A nanobody against a death-on-curing family toxin

An arginine in a loop of the target offered a long, positively charged side chain to pack against and a backbone open to hydrogen bonding. Beside it lay a helical surface of leucines, threonines and an alanine, with a glutamate nearby. The target was a type II toxin-antitoxin system toxin of the death-on-curing family from Weissella cibaria, possibly a single domain of it. All structures and outcomes here were computed, not measured.

Target sequence: MSQVKYLTAAEVLHLNETAIATLGGGNAGVQSPRAFDVVITQPQQIVFGQEMYPTIWLKAAYMMQQIVKTPVFVDGSKRTAMLVVQTFLTANGYDPRQIFLKMYRRLRLK

Starting nanobody: QVQLVETGGGLVQPGGSLRLSCTASGFTFSSPFLTWYRQAPGKQRELVAVIISIINQINYTDSVRGRFTISRDNTKNMVYLQMNSLKPEDTAVYYCNVNYTDSWGQGTQVTVSS

Here is the predicted structure of the unmutated complex.
Amino acid sequence: MSQVKYLTAAEVLHLNETAIATLGGGNAGVQSPRAFDVVITQPQQIVFGQEMYPTIWLKAAYMMQQIVKTPVFVDGSKRTAMLVVQTFLTANGYDPRQIFLKMYRRLRLK
Amino acid sequence: QVQLVETGGGLVQPGGSLRLSCTASGFTFSSPFLTWYRQAPGKQRELVAVIISIINQINYTDSVRGRFTISRDNTKNMVYLQMNSLKPEDTAVYYCNVNYTDSWGQGTQVTVSS
Repeated sequence: MSQVKYLTAAEVLHLNETAIATLGGGNAGVQSPRAFDVVITQPQQIVFGQEMYPTIWLKAAYMMQQIVKTPVFVDGSKRTAMLVVQTFLTANGYDPRQIFLKMYRRLRLK
Repeated sequence: QVQLVETGGGLVQPGGSLRLSCTASGFTFSSPFLTWYRQAPGKQRELVAVIISIINQINYTDSVRGRFTISRDNTKNMVYLQMNSLKPEDTAVYYCNVNYTDSWGQGTQVTVSS
């Protein structure tokens, strides 16, 4: 059983910076420090001895939803969420191309 | 926007080596994902190797781990795949990709046969 590799706060912030650079406009940075901390920590949460998000897919879906639906970042939320999920899935040995399309449709990220 | 050209394929015997090259326009050394995929006849295109730039991590599919090495040269805007200890199962058209886009080159054929 392989351990899940989680993204650090610094890595996620750098992904927001990358998202802004590729959009050609907007301001990088955290809008809500509390929401940002939740994105980083909640996928790993264990309550009463059980993981709150027990699969890679639930962890990725949570992060995408939180980043898009909560003002975590000043700008670039949808692009940042995409990069975060792509990086997380890739870091854990998954090909995000096919799976990202399914997640995007399910989460209605327009 | 991104134009990809793969080179370096060929016919090689089992146990041999090849080095694939990818030239791309429109991407930079700061691109988040630099990848190689392959597609064998009758199969879906599969991810083989990836450089995740922001976290400085490289991953491989299990079947090539220890035999293939992905690398990049930012000064030449090149991505490479060094393939050692080649097996007939590695026979495929190999494609590079940047940032998981839908932009694909024509690929380069690798054939491993005695």

Numbering runs sequentially along each chain, without an antibody scheme. Initially, the binder's CDR3 and framework residues Y37, L47 and W104 surrounded target D95 to R97, while F33 of CDR1 and much of CDR2 lay on the helices. Each candidate changed only the binder and was compared with the parent, the best design up to then.

With P32L and Y100F, predicted binding was improved. In CDR1, leucine rested on target T18, which proline had only grazed. In CDR3, phenylalanine traded the tyrosine's hydrogen bond to target T90 for packing, while keeping Q86, P96 and the backbone bond to R97. Either nonpolar contact may have helped, and this candidate became the parent.

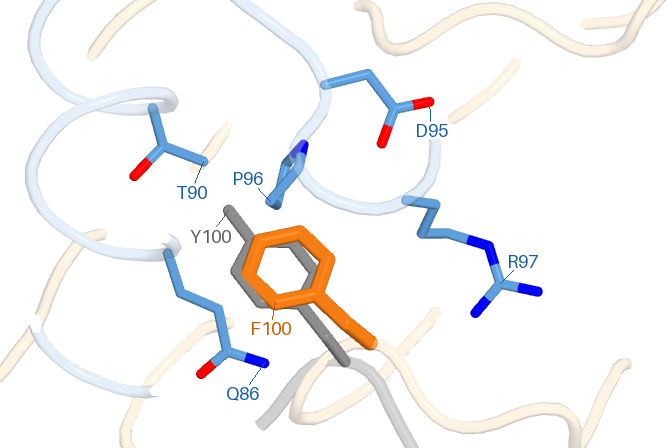
Y100F near target Q86, T90, P96 and R97, with the old side chain gray, the new one orange and target residues blue. Each close-up shows one of several predicted models, with close polar atoms joined by dashes; some don't hold up in repeat predictions, and the text doesn't count them.

The candidate carrying I54V, I55R and T101D ranked worse. In CDR2, V54 added target E11 and H14 to its contact with L15, and R55 formed a salt bridge with E11. D101 retained the backbone bond to target R97. These apparently favorable contacts did not explain the result.

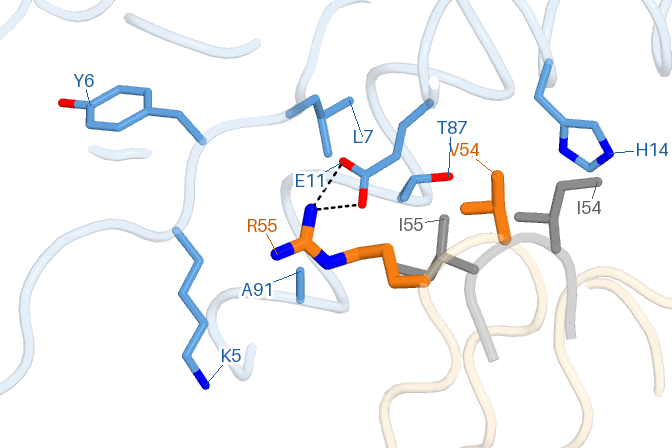
I55R and I54V beside target Y6, L7, E11 and H14.

Q57S, F100Y and T101D together lowered predicted affinity. Serine lost the glutamine's faint contact with target A91. Tyrosine recovered the hydrogen bond to target T90 but gave up packing on T90 and R97, possibly a poor exchange, while D101 kept its backbone bond.

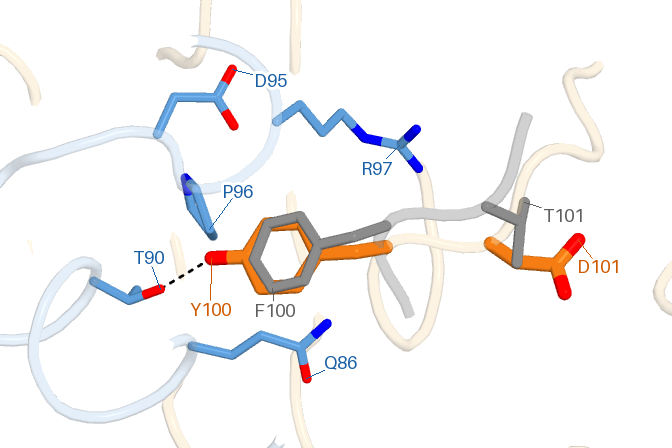
F100Y and T101D with target Q86, T90, P96 and R97.

A candidate combining I52N, I54L and N99E was predicted to bind more weakly. I52 had covered target T87, T90 and A91, whereas asparagine offered only a hydrogen bond to T87. L54 reached farther, to target T18 and L83, and position 99 stayed marginal. Lost nonpolar cover at 52 was a plausible cause.

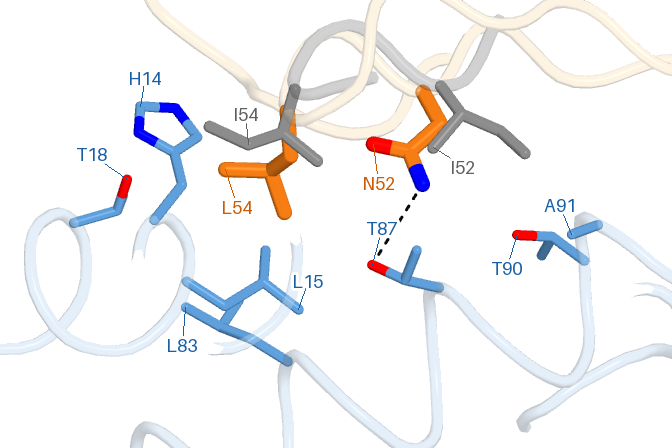
I54L and I52N near target L15, T18, L83 and T87.

V50L, I55Y and F100V greatly reduced predicted binding, and no reliable complex emerged. In the parent, V50 had rested on target T90, I55 on E11 and T87, and F100 between Q86 and R97. All these side chains changed size, so no single cause could be assigned.

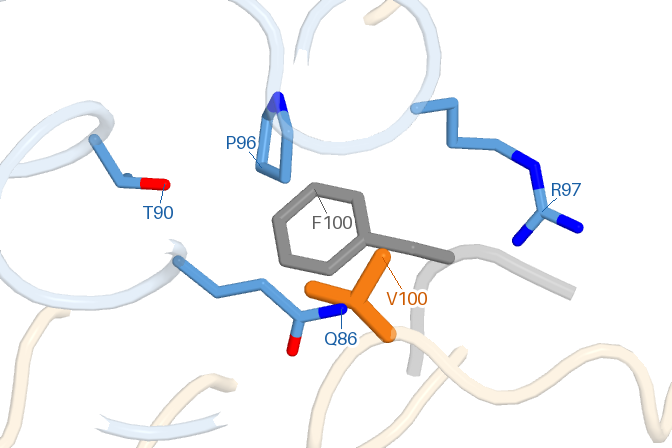
F100V beside target Q86, T90, P96 and R97.

The pair L32E and D102G was predicted to be deleterious. Glutamate still touched target T18, but glycine erased the CDR3 salt bridge to target R97. Losing that charge pair, or putting a charge where leucine had packed, could have been responsible.

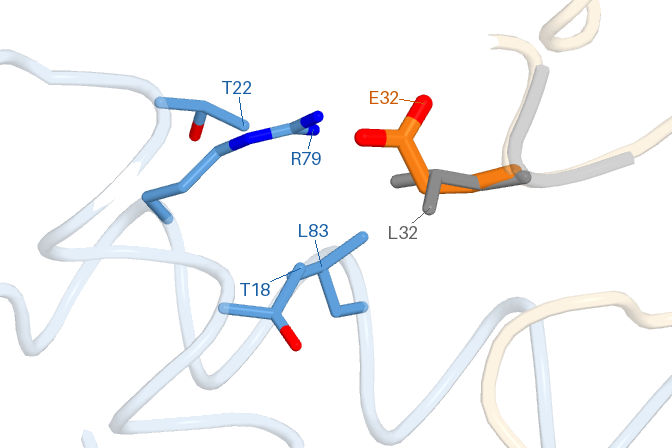
L32E near target T18, T22, R79 and L83.

With I52T and I54N, the candidate ranked far worse and had no dependable binding mode. The isoleucines had covered target T87, T90, A91 and L15. Smaller, polar side chains presumably suited these methyl-rich surfaces poorly.

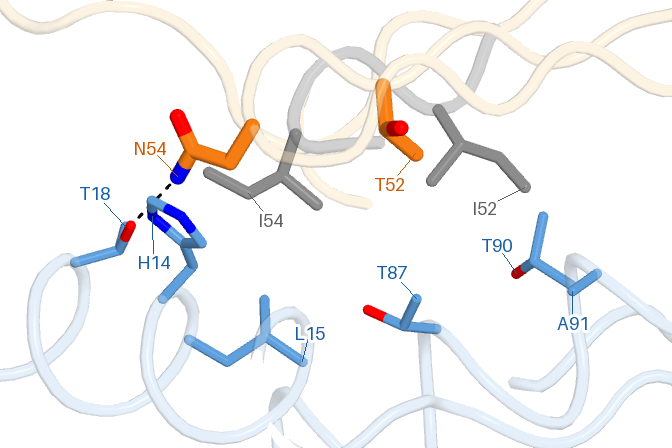
I54N and I52T facing target L15, T87, T90 and A91.

Predicted affinity was lower after L32F and F100L. The ring at 32 extended beyond target T18 to T22 and L23, but L100 held only Q86 and P96, losing T90 and R97. The wider CDR1 contact may have failed to offset that loss.

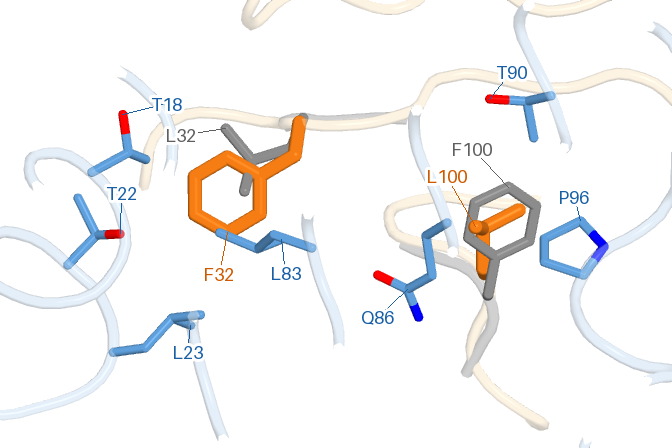
F100L and L32F with target T18, T22, L23, Q86 and P96.

S53T with F100R was predicted to bind much more weakly, and its position on the target was uncertain. S53 had made no lasting contact. Arginine at 100 would have brought a positive charge close to target R97, suggesting repulsion, although the threonine might also have disturbed CDR2.

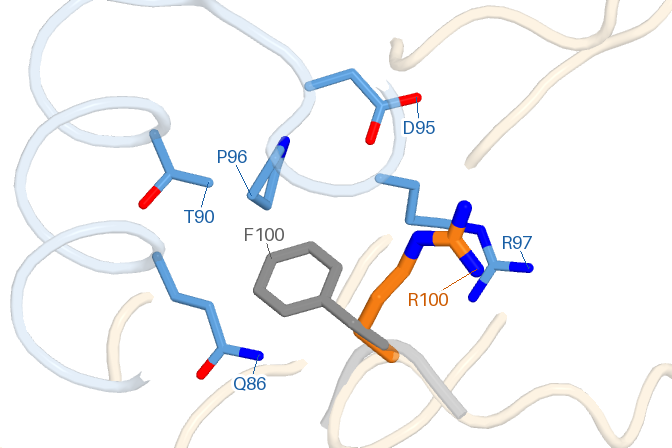
F100R laid onto the parent's pose, near target D95, P96 and R97.

For L32I, F33P and Q57P, predicted binding was sharply reduced, with no trustworthy placement. L32 had touched target T18, F33 had covered Q86 and T87, and Q57 had skimmed A91. Proline removed the aromatic ring at 33 and, by restricting the backbone, could have distorted both loops.

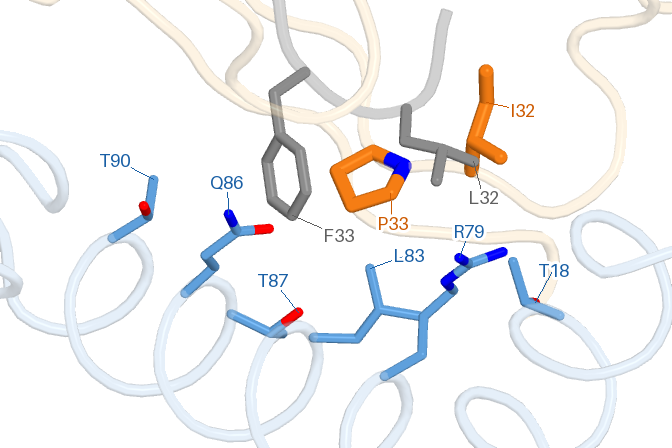
F33P and L32I near target T18, L83, Q86 and T87.

The combination of I54V, I55L and N99R also ranked far worse, without a settled complex. The changes against target L15, E11 and T87 were conservative. The bulky charge at 99, where asparagine had hardly met target Q86, was a possible but unproven culprit.

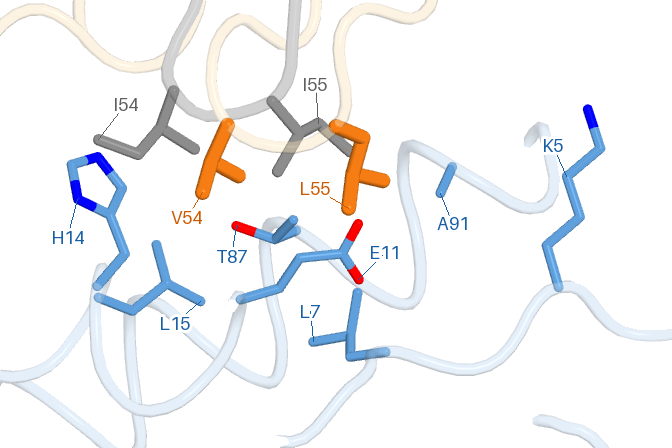
I54V and I55L beside target E11, H14, L15 and T87.

I52L, Q57W and F100N were together predicted to be strongly deleterious, leaving the docking unresolved. They altered the branching over target T90 and A91, added bulk near A91 and put a polar amide by P96. Any of these might have spoiled the fit.

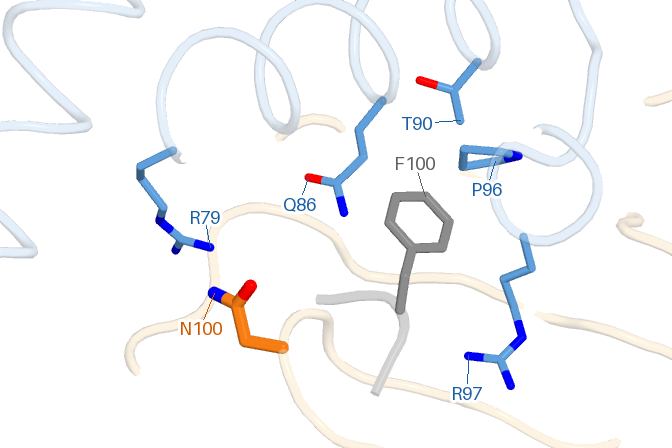
F100N laid onto the parent's pose, near target Q86, T90, P96 and R97.

With I54Y and T101D, predicted affinity was much lower and no credible arrangement was found. Aspartate at 101 had preserved the backbone bond to target R97 in earlier candidates, so suspicion fell on the tyrosine, perhaps too large for the space beside target L15.

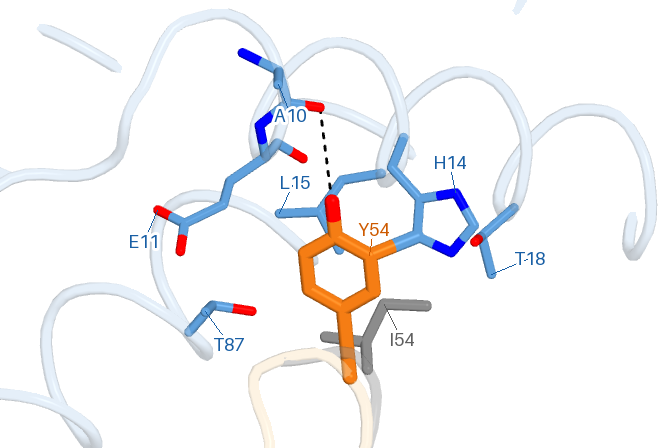
I54Y near target E11, H14, L15 and T18.

The candidate with I55R, F100A and T101D was predicted to bind more tightly. Where isoleucine had merely packed, R55 formed a salt bridge with target E11 and a hydrogen bond to the Y6 backbone. A100 kept packing on target P96 and R97, though positions 100 and 101 lost their backbone bonds. Binder F33 gained target T90 and P96, perhaps using room the ring had vacated, and L32 shifted from T18 to L15. Since I55R and T101D had earlier appeared in a lower-ranked candidate, their value seemed to depend on context. All three changes passed to the new parent.

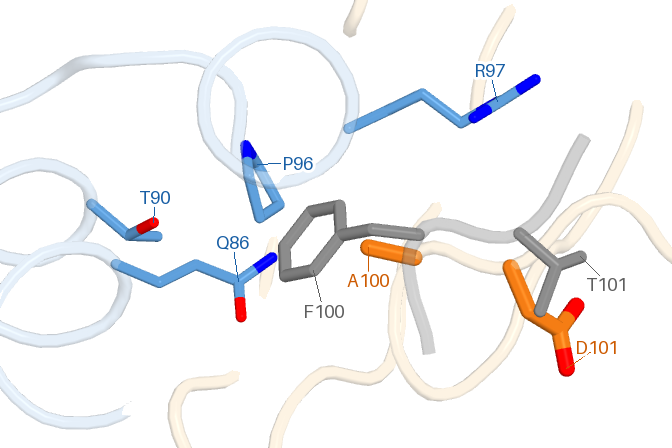
F100A and T101D beside target Q86, T90, P96 and R97.

N59L and A100E greatly reduced predicted binding. In CDR2, leucine touched target A91 but could not replace the asparagine's hydrogen bond to the T90 backbone. Glutamate left target P96 and R97 for Q86 and the target's own F100, and binder R55 lost its bond to Y6. The interface appeared to have loosened at both ends.

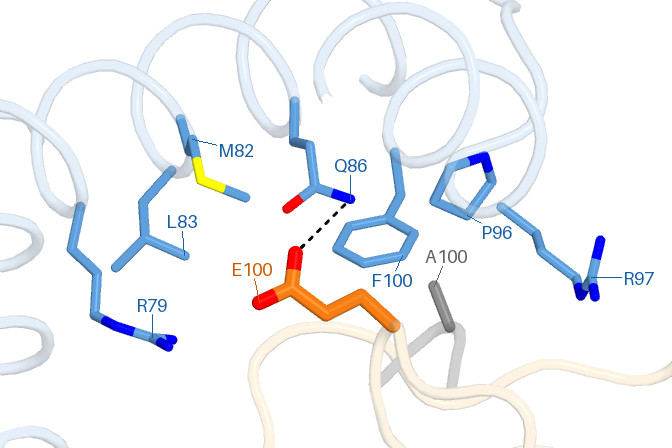
A100E near target Q86, P96, R97 and F100.

T35F with I54K ranked far worse and yielded no convincing complex. T35 in CDR1 had scarcely reached target P96, while I54 had nestled among E11, H14, L15 and T87. The new ring may have crowded the interface, or lysine may have suited that partly nonpolar niche poorly despite the nearby glutamate.

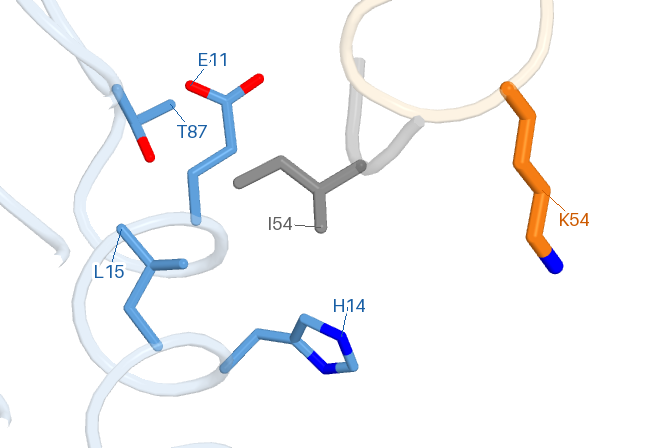
I54K laid onto the parent's pose, among target E11, H14, L15 and T87.

After I54V and D101Q, predicted affinity was higher. Valine released target T87 but kept E11, H14 and L15, and Q101 restored a backbone bond to R97. Binder L32 regained target T18, and R55 reached L7. Valine had also featured in lower-ranked candidates, so it could not be credited alone. Both changes were retained.

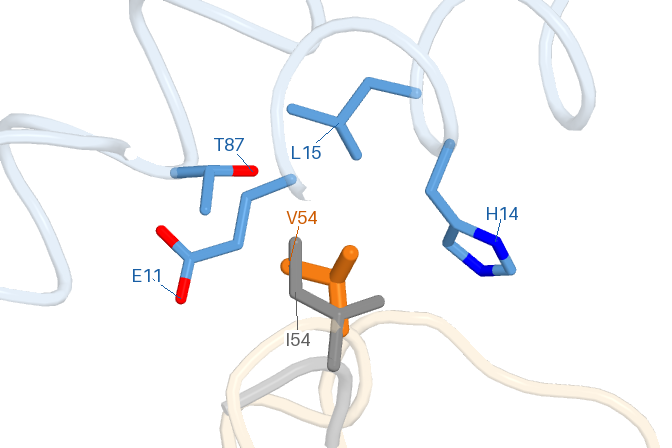
I54V among target E11, H14, L15 and T87.

This candidate was the best overall and ranked far better than the start, with a confidently predicted interface. Its net changes were P32L, I54V, I55R, Y100A and T101Q.

Final nanobody: QVQLVETGGGLVQPGGSLRLSCTASGFTFSSLFLTWYRQAPGKQRELVAVIISVRNQINYTDSVRGRFTISRDNTKNMVYLQMNSLKPEDTAVYYCNVNAQDSWGQGTQVTVSS

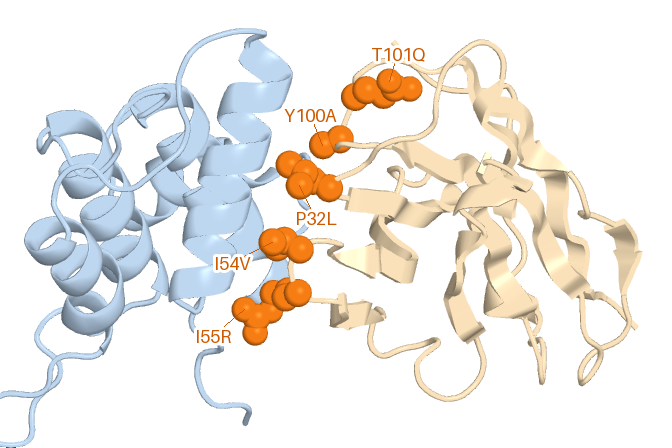
The final complex, with the target pale blue, the binder pale orange and side chains differing from the start as orange spheres.

The predictions favored a nonpolar center with polar anchors on either side, although every change was tested in combination. On the helices, they favored binder L32 against target L15, T18 and L83, aromatic F33 over Q86, T87, T90 and P96, V50 and I52 around T90, and a compact branched residue at 54 beside L15. On one flank, binder R55 paired with target E11 and the Y6 backbone, while Q57 and N59 bonded to the backbone of A91 and T90. On the other, binder Y37 bonded to target D95, and R97 received a salt bridge from D102, packing from W104 and backbone bonds from A100 and Q101. Position 100 did best as alanine or phenylalanine, though valine and leucine there came with lower rankings. The predictions argued against charge at 100, polar residues at 52, polar or aromatic residues at 54, new prolines in the contact loops, and removing the polar side chains at 59 or 102.